A minibinder against a Bacillota cytokinin riboside 5'-monophosphate phosphoribohydrolase

The starting design is a 72-residue minibinder that lays two helices and a C-terminal loop against the target, a cytokinin riboside 5'-monophosphate phosphoribohydrolase from Bacillota. All structures and effects on binding described here are computed, and none has been checked by experiment.

Target sequence: MNICVYGASSALLKNIYYEKTEELGRAIGKRGHGLVFGGGATGMMGAAARGVAAENGYILGIAPRFFDQPGVLYEKCTEFIFTENMRERKKLLEEKSDATIVAPGGIGTYDEFFEIFTLKSLKRIDRPIVLYNIDGYYDKMKALLEYTAEEKFMDFSVLDLVVFLDEPTAVLDYLENYKK

Starting binder sequence: GAEERMRELDKELIALYLQLFALYGQLARADGDEAAEVEAQIAEVDAQISEVMKEFAPLHLALTGQPNPFPS

The predicted pose of the binder on its target:
């Protein structure tokens, strides 16, 4: 399957985030899956891509042309699609993939997550969505979503649309066993 | 200067992403015609993010040496 990985681009985070994301990338490649990602050379994006590349896996990068500058984009992608803007990039990341993994990230990663989550809630897309909960990073996101349902801002059934997992084996087993 | 311009763009990006979060919430509760209007607003905010990113990304790289095209 083609697995989309969202995540931070920053190179200034705790080493555990990069290590566990690279481990996930190796597991993706070792199981014969492909990576679809935002094309970045650093952060969670770079870590996932390096992991898949280490196992000679398929890597599709998707980024706007204005990011094509020295050091910004990962250079060892199997294929690369240049887009005109961020909206086109976001749409192609969704269209070119079968599953979504949300690695640790900030507000841009949250945008990508909440978009795909909303689309799934509207039944416009049906795919596994995993928050890759390295070192408990997404514990407070999980608590926020649970509280939102408790306060009736959304139905409890919406919580079933995403899962929180922290081990690459568990993540990939979930994706592979997902029933539409 | 360049550093002040980068901080201005960073604040603008954060504000645009916050608008998107509000629009996703509206979309989740919208029906037919309302959903189409919200989707059009999402597309417009996405376009504004793209324009800001065109200036922010190279400026961030030039000032910090870090290829980080998104606010952290």
């Amino acid at each position: 399957m083609n697995i989309c990985v969202y995540g931070a681009s920053s190179a200034l985070l705790k080493n555990i985030y990069y290590e566990k994301t690279e481990e996930l990338g190796r597991a993706i490649g070792k199981r014969g899956h492909g990576l679809v990602f935002g094309g970045g050379a650093t952060g969670m994006m770079g870590a996932a891509a390096r992991g898949v590349a280490a196992e000679n896996g398929y890597i599709l990068g998707i980024a706007p042309r204005f990011f094509d500058q020295p050091g910004v984009l990962y250079e060892k992608c199997t294929e690369f699609i240049f887009t005109e803007n961020m909206r086109e990039r976001k749409k192609l990341l969704e269209e070119k993939s079968d599953a979504t993994i949300v690695a640790p990230g900030g507000i841009g990663t949250y945008d990508e997550f909440f978009e795909i989550f909303t689309l799934k809630s509207l039944k416009r897309i049906d795919r596994p969505i995993v928050l890759y909960n390295i070192d408990g990073y997404y514990d407070k996101m999980k608590a926020l979503l649970e509280y939102t349902a408790e306060e009736k801002f959304m139905d409890f059934s919406v919580l079933d649309l995403v899962v929180f997992l922290d081990e690459p084996t568990a993540v990939l087993d979930y994706l592979e066993n997902y029933k539409k | 200067g360049a550093e002040e311009r980068m901080r201005e763009l960073d604040k603008e990006l954060i504000a645009l992403y916050l608008q998107l979060f509000a629009l996703y919430g509206q979309l989740a509760r919208a029906d037919g015609d309302e959903a189409a209007e919200v989707e059009a607003q999402i597309a417009e905010v996405d376009a504004q993010i793209s324009e800001v990113m065109k200036e922010f990304a190279p400026l961030h790289l030039a000032l910090t040496g870090q290829p980080n095209p998104f606010p952290s």

The binder's first helix sets Tyr17, Phe21, Tyr24 and Leu27 along a helical stretch of the target running from Ile107 to Leu122. Its second helix forms salt bridges with target Arg124 and Lys90, then passes over target Phe66 and Phe67. The loop rests near target Ser9 and Val72. Each variant makes one swap in the template, the best design so far, and is judged against it.

Ile49→Phe alters a residue of the second helix that has no steady contact with the target. With this swap, the binder ends up binding far worse in the prediction. No reliable bound arrangement emerges, so there are no new contacts to examine. The larger ring may disturb the packing of the binder's own helices.

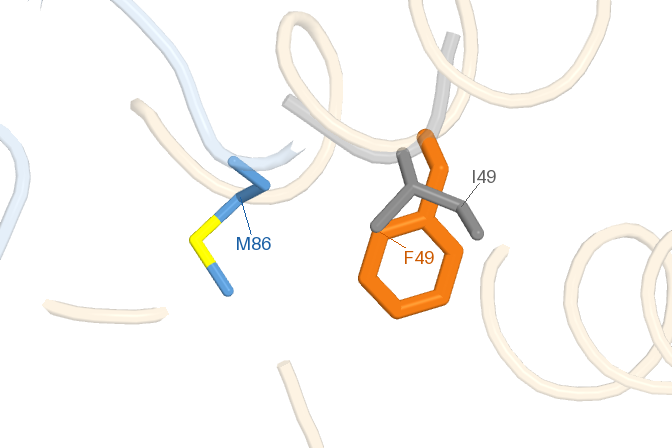
Ile49→Phe, overlaid on the template's pose near target Met86, with the old side chain gray, the new one orange and target residues blue. Throughout, dashed lines are the polar contacts of just the one model drawn; a bond that most other predictions lack is treated as absent in the text.

Ala57→Lys replaces a methyl group, further along that helix, that lies against target Phe67. Against the template, it is predicted to leave a much poorer binder. The model cannot place this variant on the target with confidence. A long, charged side chain is probably ill suited to a close approach to this aromatic surface.

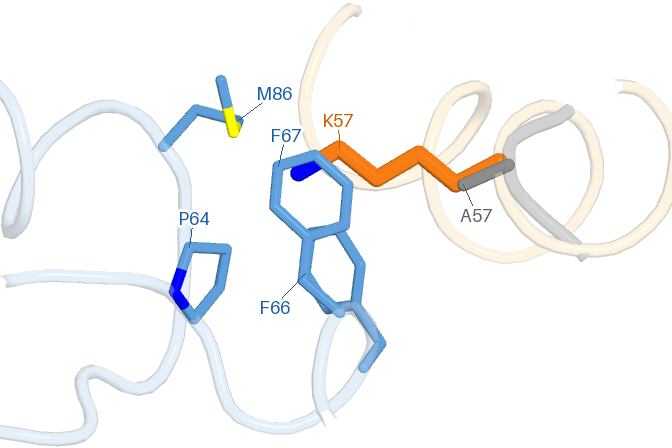
Ala57→Lys, overlaid on the template's pose beside target Pro64, Phe66, Phe67 and Met86.

Ala57→Val changes the same contact with target Phe67. If tested, it should come out ahead of the template. Valine keeps that contact, and its two extra methyl groups plausibly cover more of the ring while staying compact. Although binder Ser50 stops packing against target Met86, this variant becomes the template.

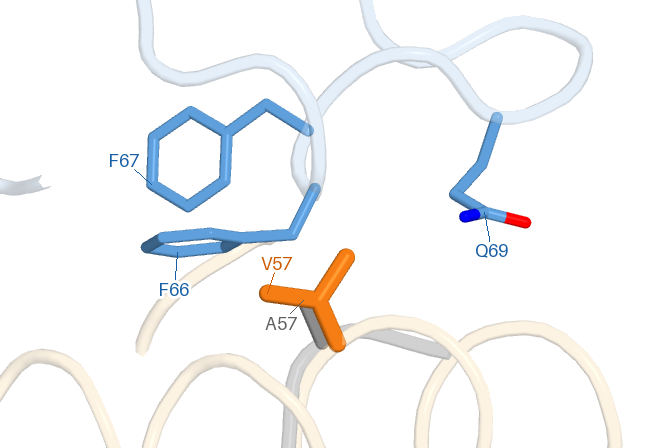
Ala57→Val with target Phe66, Phe67 and Gln69.

Leu18→Ala shortens a side chain of the first helix that leans on target Ile107. For this variant, binding probably persists about unchanged. Alanine no longer reaches the target, which suggests that the contact is worth little, perhaps because binder Tyr17 and Phe21 already cover Ile107. The template keeps leucine.

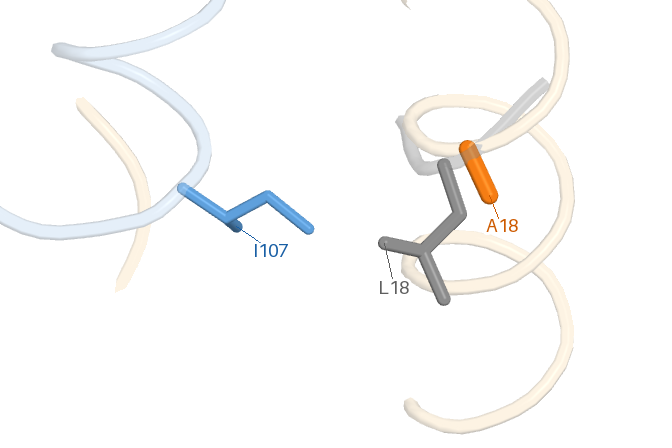
Leu18→Ala with target Ile107.

Asp10→Glu lengthens an acidic residue of the first helix that makes no lasting contact with the target. Carrying it, the modeled complex appears more stable than the template's, and the swap is kept. Glu10 does not engage the target either, but binder Ser72 gains hydrogen bonds to target Arg89 and the backbone of Thr109, and packs against Thr109. Glutamate generally suits a helix better than aspartate, though the contacts do not explain how the change reaches the loop.

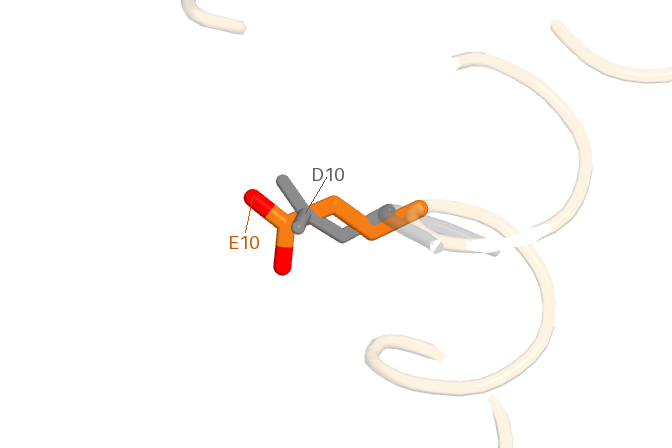
Asp10→Glu, with no target residue near enough to be drawn.

Leu61→Ala trims a residue of the second helix that rests on target Gln69 and Val72. Here the binder is expected to end up binding worse. Alanine loses both contacts, and the likely cost is the nonpolar surface that leucine buries. Leucine stays.

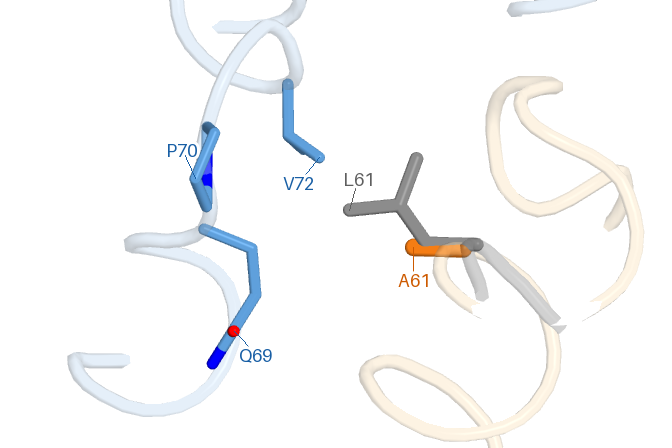
Leu61→Ala with target Gln69, Pro70 and Val72.

Leu61→Met puts a more flexible side chain where leucine meets target Gln69 and Val72. Relative to the template, it is predicted to leave binding essentially unchanged, and it is not adopted. Methionine only grazes target Pro70 and Val72. Some nonpolar bulk may matter more here than an exact fit.

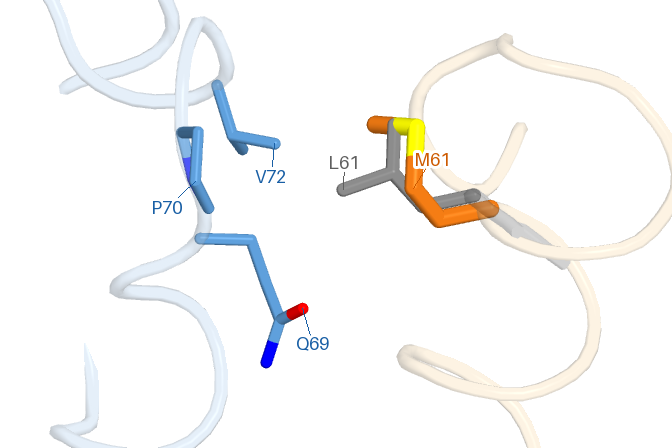
Leu61→Met with target Gln69, Pro70 and Val72.

Tyr17→Gln removes a ring in the first helix that packs against target Ile107, Gly108 and Asp111. If tested, it should fall far behind the template. Glutamine still touches Ile107 and Asp111 but misses Gly108. Binder Leu20, Phe21 and Tyr24 pick up contacts, while in the loop Asn68 loses its hydrogen bond to target Ser9 and Phe70 leaves target Ile107. The broad ring seems to help seat both helix and loop in a way that a slim, polar side chain cannot.

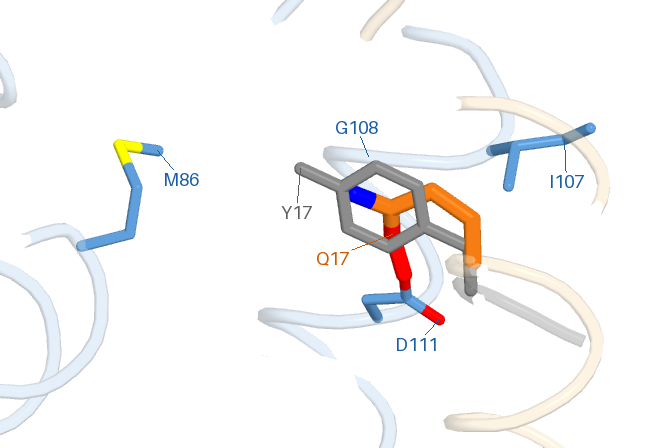
Tyr17→Gln with target Met86, Ile107, Gly108 and Asp111.

Val57→Asn exchanges the valine on target Phe67 for an amide of similar size. For this variant, predicted binding deteriorates sharply. As with lysine, no dependable pose is found. Since asparagine is small, polarity is the likelier problem: an amide held against a phenyl ring gives up water without gaining good hydrogen-bond partners.

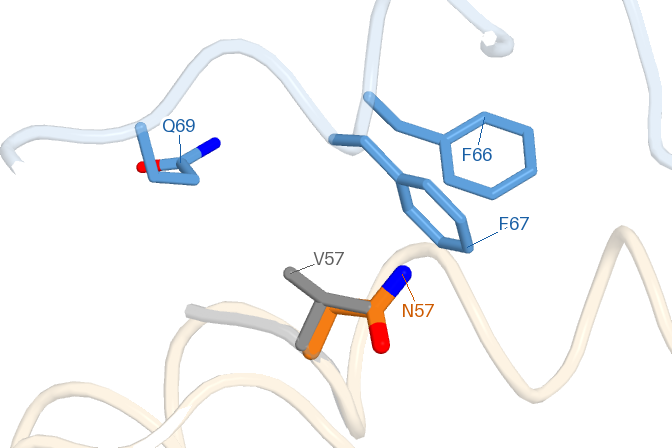
Val57→Asn, overlaid on the template's pose beside target Phe66, Phe67 and Gln69.

Leu18→Val alters a leucine that, in the current template, only brushes target Ile107. Carrying valine, the modeled complex appears about as stable as before, so the template stands. Valine makes no steady contact, and binder Ser72 loses its hydrogen bond to the backbone of target Thr109. Together with the alanine variant, this suggests that position 18 is peripheral.

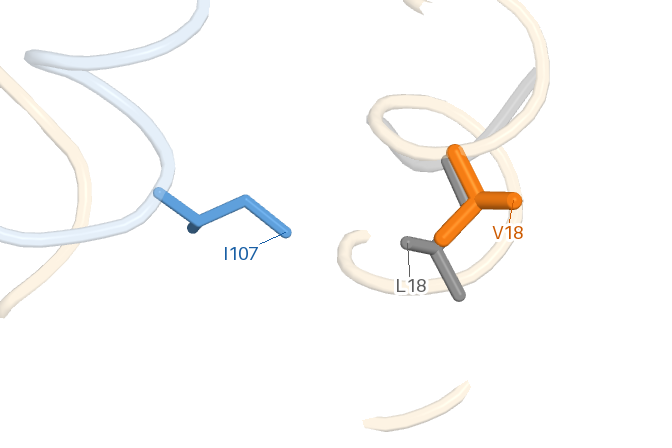
Leu18→Val with target Ile107.

Asp46→Trp replaces a residue of the second helix that forms salt bridges with target Arg87 and Lys90, while also lying near the like charges of target Asp111 and Glu115. With tryptophan, the binder ends up with weaker predicted binding. The indole packs against target Met86, Arg87, Lys90 and Asp111, but both salt bridges vanish. Binder Leu27 also leaves target Thr118, and binder Ser72 loses hydrogen bonds to target Thr109 and Glu112. Added packing and relief from repulsion apparently fail to repay these losses, and aspartate stays.

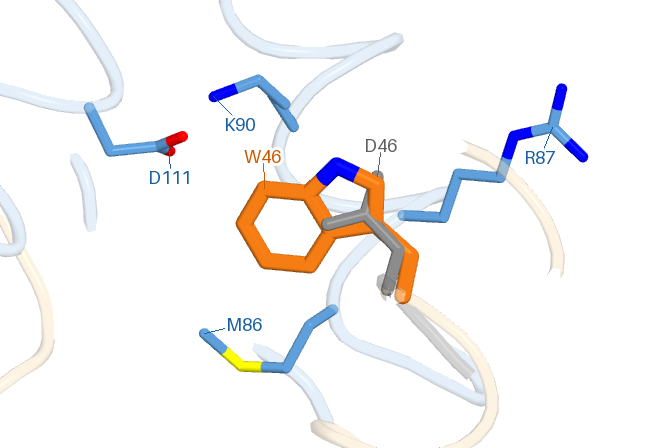
Asp46→Trp with target Met86, Arg87, Lys90 and Asp111.

Pro71→Phe changes a loop residue that sits against target Phe67. Against the template, it is predicted to give a better binder, and it is carried forward. Phe71 reaches into a pocket formed by target Ser9, Gly38, Gly40, Met45, Phe67, Val72, Leu73 and Arg89, and its backbone hydrogen-bonds to Ser9. Contacts shift around it, with binder Ser72 trading a hydrogen bond to the target's Thr109 backbone for one to the Gly7 backbone, and binder Tyr17 leaving target Gly108. The gain probably comes from filling the pocket, perhaps helped by a backbone NH that proline lacks.

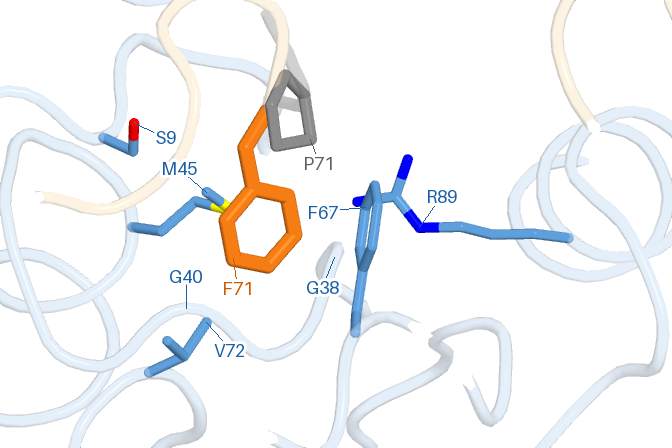
Pro71→Phe with target Ser9, Gly38, Gly40, Met45, Phe67, Val72 and Arg89.

Val57→Trp greatly enlarges the side chain that lies on target Phe67. If tested, it should come out behind the template. Tryptophan touches target Phe66, Phe67 and Gln69 and hydrogen-bonds to the Phe66 backbone. However, binder Leu61 loses target Gln69 and Val72, and binder Phe71 loses Val72 as well. The indole seems to win its contacts by displacing its neighbors, so valine remains.

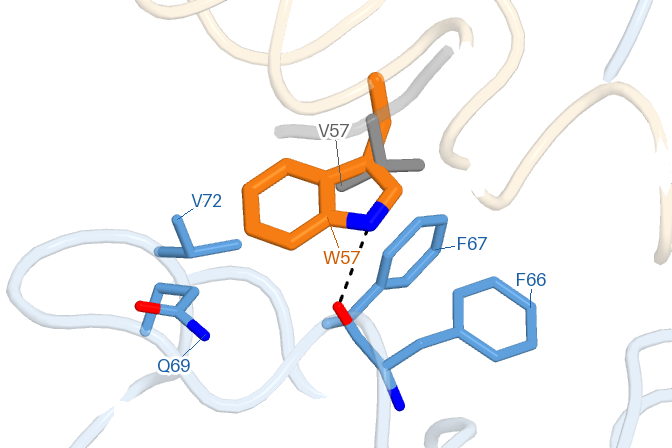
Val57→Trp with target Phe66, Phe67, Gln69 and Val72.

Leu61→Val shortens the side chain on target Gln69 and Val72 by one carbon. For this variant, binding probably holds about level, and the template is unchanged. Valine retains Gln69, while binder Pro67 picks up target Val72 and binder Arg29 gains a hydrogen bond to the backbone of target Phe153. Leucine, methionine and valine all appear to supply enough bulk here, whereas alanine does not.

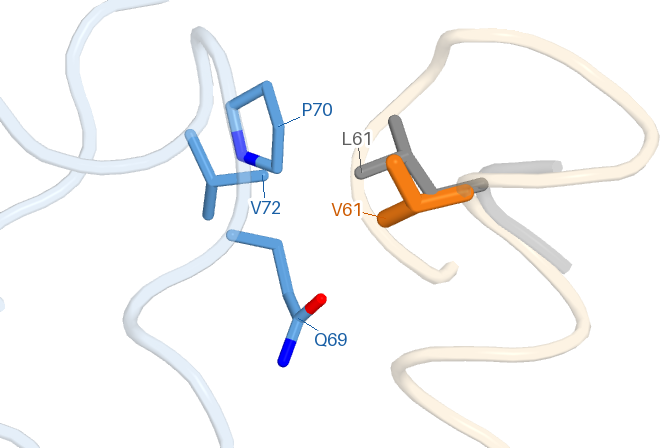
Leu61→Val with target Gln69, Pro70 and Val72.

Ser50→Thr adds a methyl group to a residue of the second helix that touches target Asn85 and hydrogen-bonds to the backbone of target Met86. Carrying it, the complex appears as stable as the template's in the model. Threonine preserves both interactions and reaches target Phe66, while binder Met53 gains contact with Met86. The shared hydroxyl may be what counts, since the extra packing brings no clear benefit. Serine is retained.

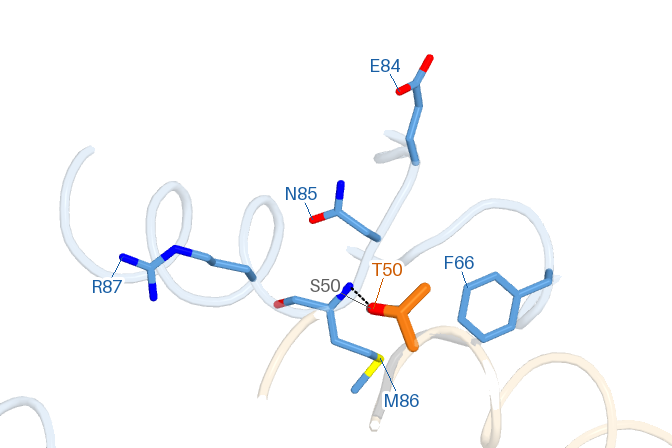
Ser50→Thr with target Phe66, Glu84, Asn85, Met86 and Arg87.

Lys54→Arg exchanges one basic side chain for another where the second helix crosses target Phe66. As for this swap, the binder is expected to bind about as well as before, and lysine stays. Arginine keeps the Phe66 contact and adds a hydrogen bond to the backbone of target Glu84. That bond may do little more than replace one to water.

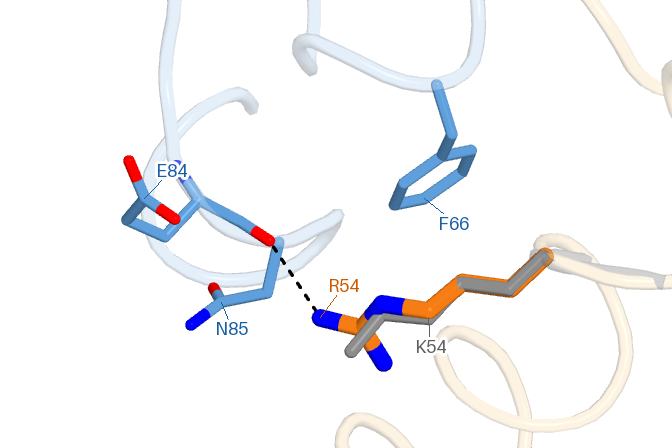
Lys54→Arg with target Phe66, Glu84 and Asn85.

Ser72→Arg alters the binder's C-terminal residue, which packs against target Gly108 and Thr109 and hydrogen-bonds to target Gly7, Arg89, Thr109 and Glu112. Against the template, it is predicted to leave a far poorer binder. Arginine forms salt bridges with target Asp111 and Glu112 and a hydrogen bond to the Gly108 backbone, but it also brings positive charge close to target Arg89 and Lys90. The bonds to Gly7 and Thr109 disappear, and binder Pro67 leaves target Ser9. Repulsion and crowding probably outweigh the new ion pairs.

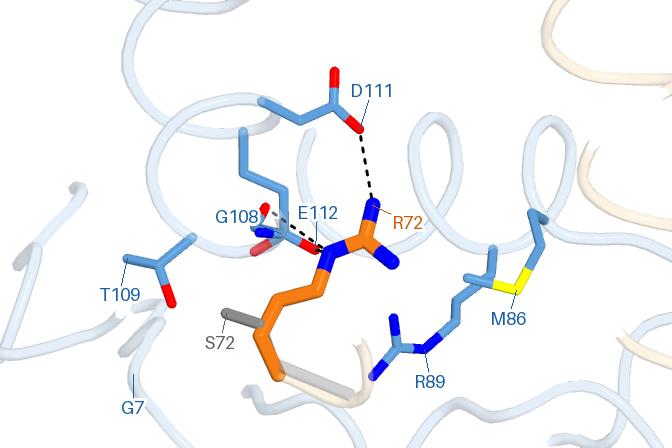
Ser72→Arg with target Gly7, Arg89, Gly108, Thr109, Asp111 and Glu112.

Ala35→Val enlarges a residue early in the second helix that makes only glancing contact with target Arg124. If tested, it should come out level with the template. Valine's contact is just as faint, suggesting that this position is too marginal for a small change to matter, and it is not adopted.

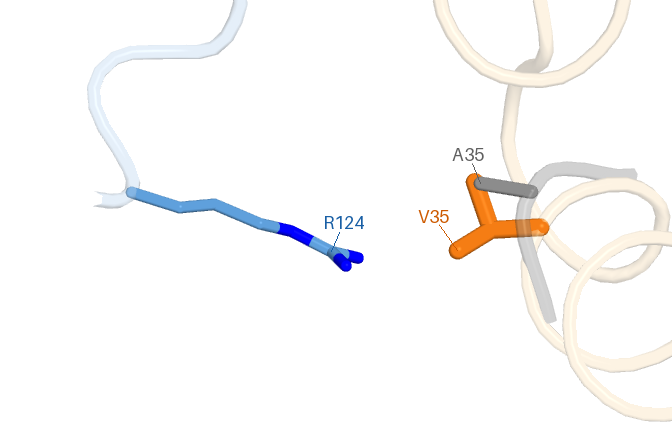
Ala35→Val with target Arg124.

The best design overall is Asp10→Glu/Ala57→Val/Pro71→Phe. It is predicted to bind far better than the starting design, and its interface is modeled with confidence.

Final binder sequence: GAEERMRELEKELIALYLQLFALYGQLARADGDEAAEVEAQIAEVDAQISEVMKEFVPLHLALTGQPNPFFS

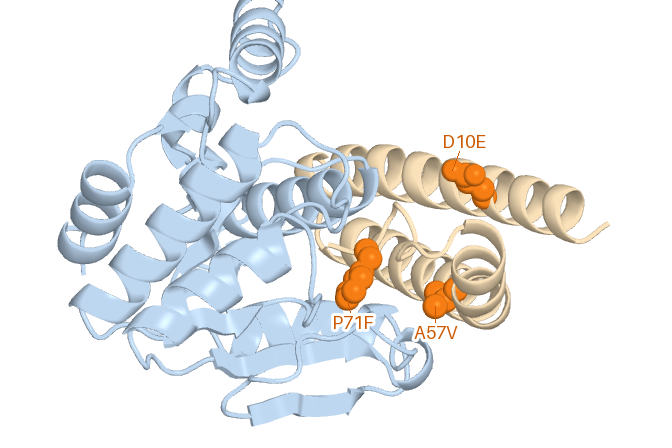
The final complex, with the target pale blue, the binder pale orange and the side chains that differ from the start as orange spheres.

Against this target, the predictions favor a binder that fills the pocket around target Met45, Phe67 and Leu73 with an aromatic ring at position 71. Beside it, they favor the small, hydrogen-bonding serine at 72, and on the first helix a tyrosine at 17 against target Ile107 and Asp111. Binder Phe21, Tyr24 and Leu27 extend that helical face and Glu39 pairs with target Arg124, though none of these is varied.

On the second helix, the predictions favor aspartate at 46 to pair with target Arg87 and Lys90, a compact nonpolar residue at 57 on target Phe67, and a medium-sized nonpolar one at 61. Serine or threonine serves at 50, and lysine or arginine at 54. Positions 18 and 35 tolerate the modest swaps tried, while away from the interface glutamate is preferred at 10 and isoleucine at 49. The changes to avoid are polar, charged or very large side chains at 57, alanine at 61, loss of the ring at 17, and bulky replacements at 46 and 72, where new contacts come at the expense of existing ones.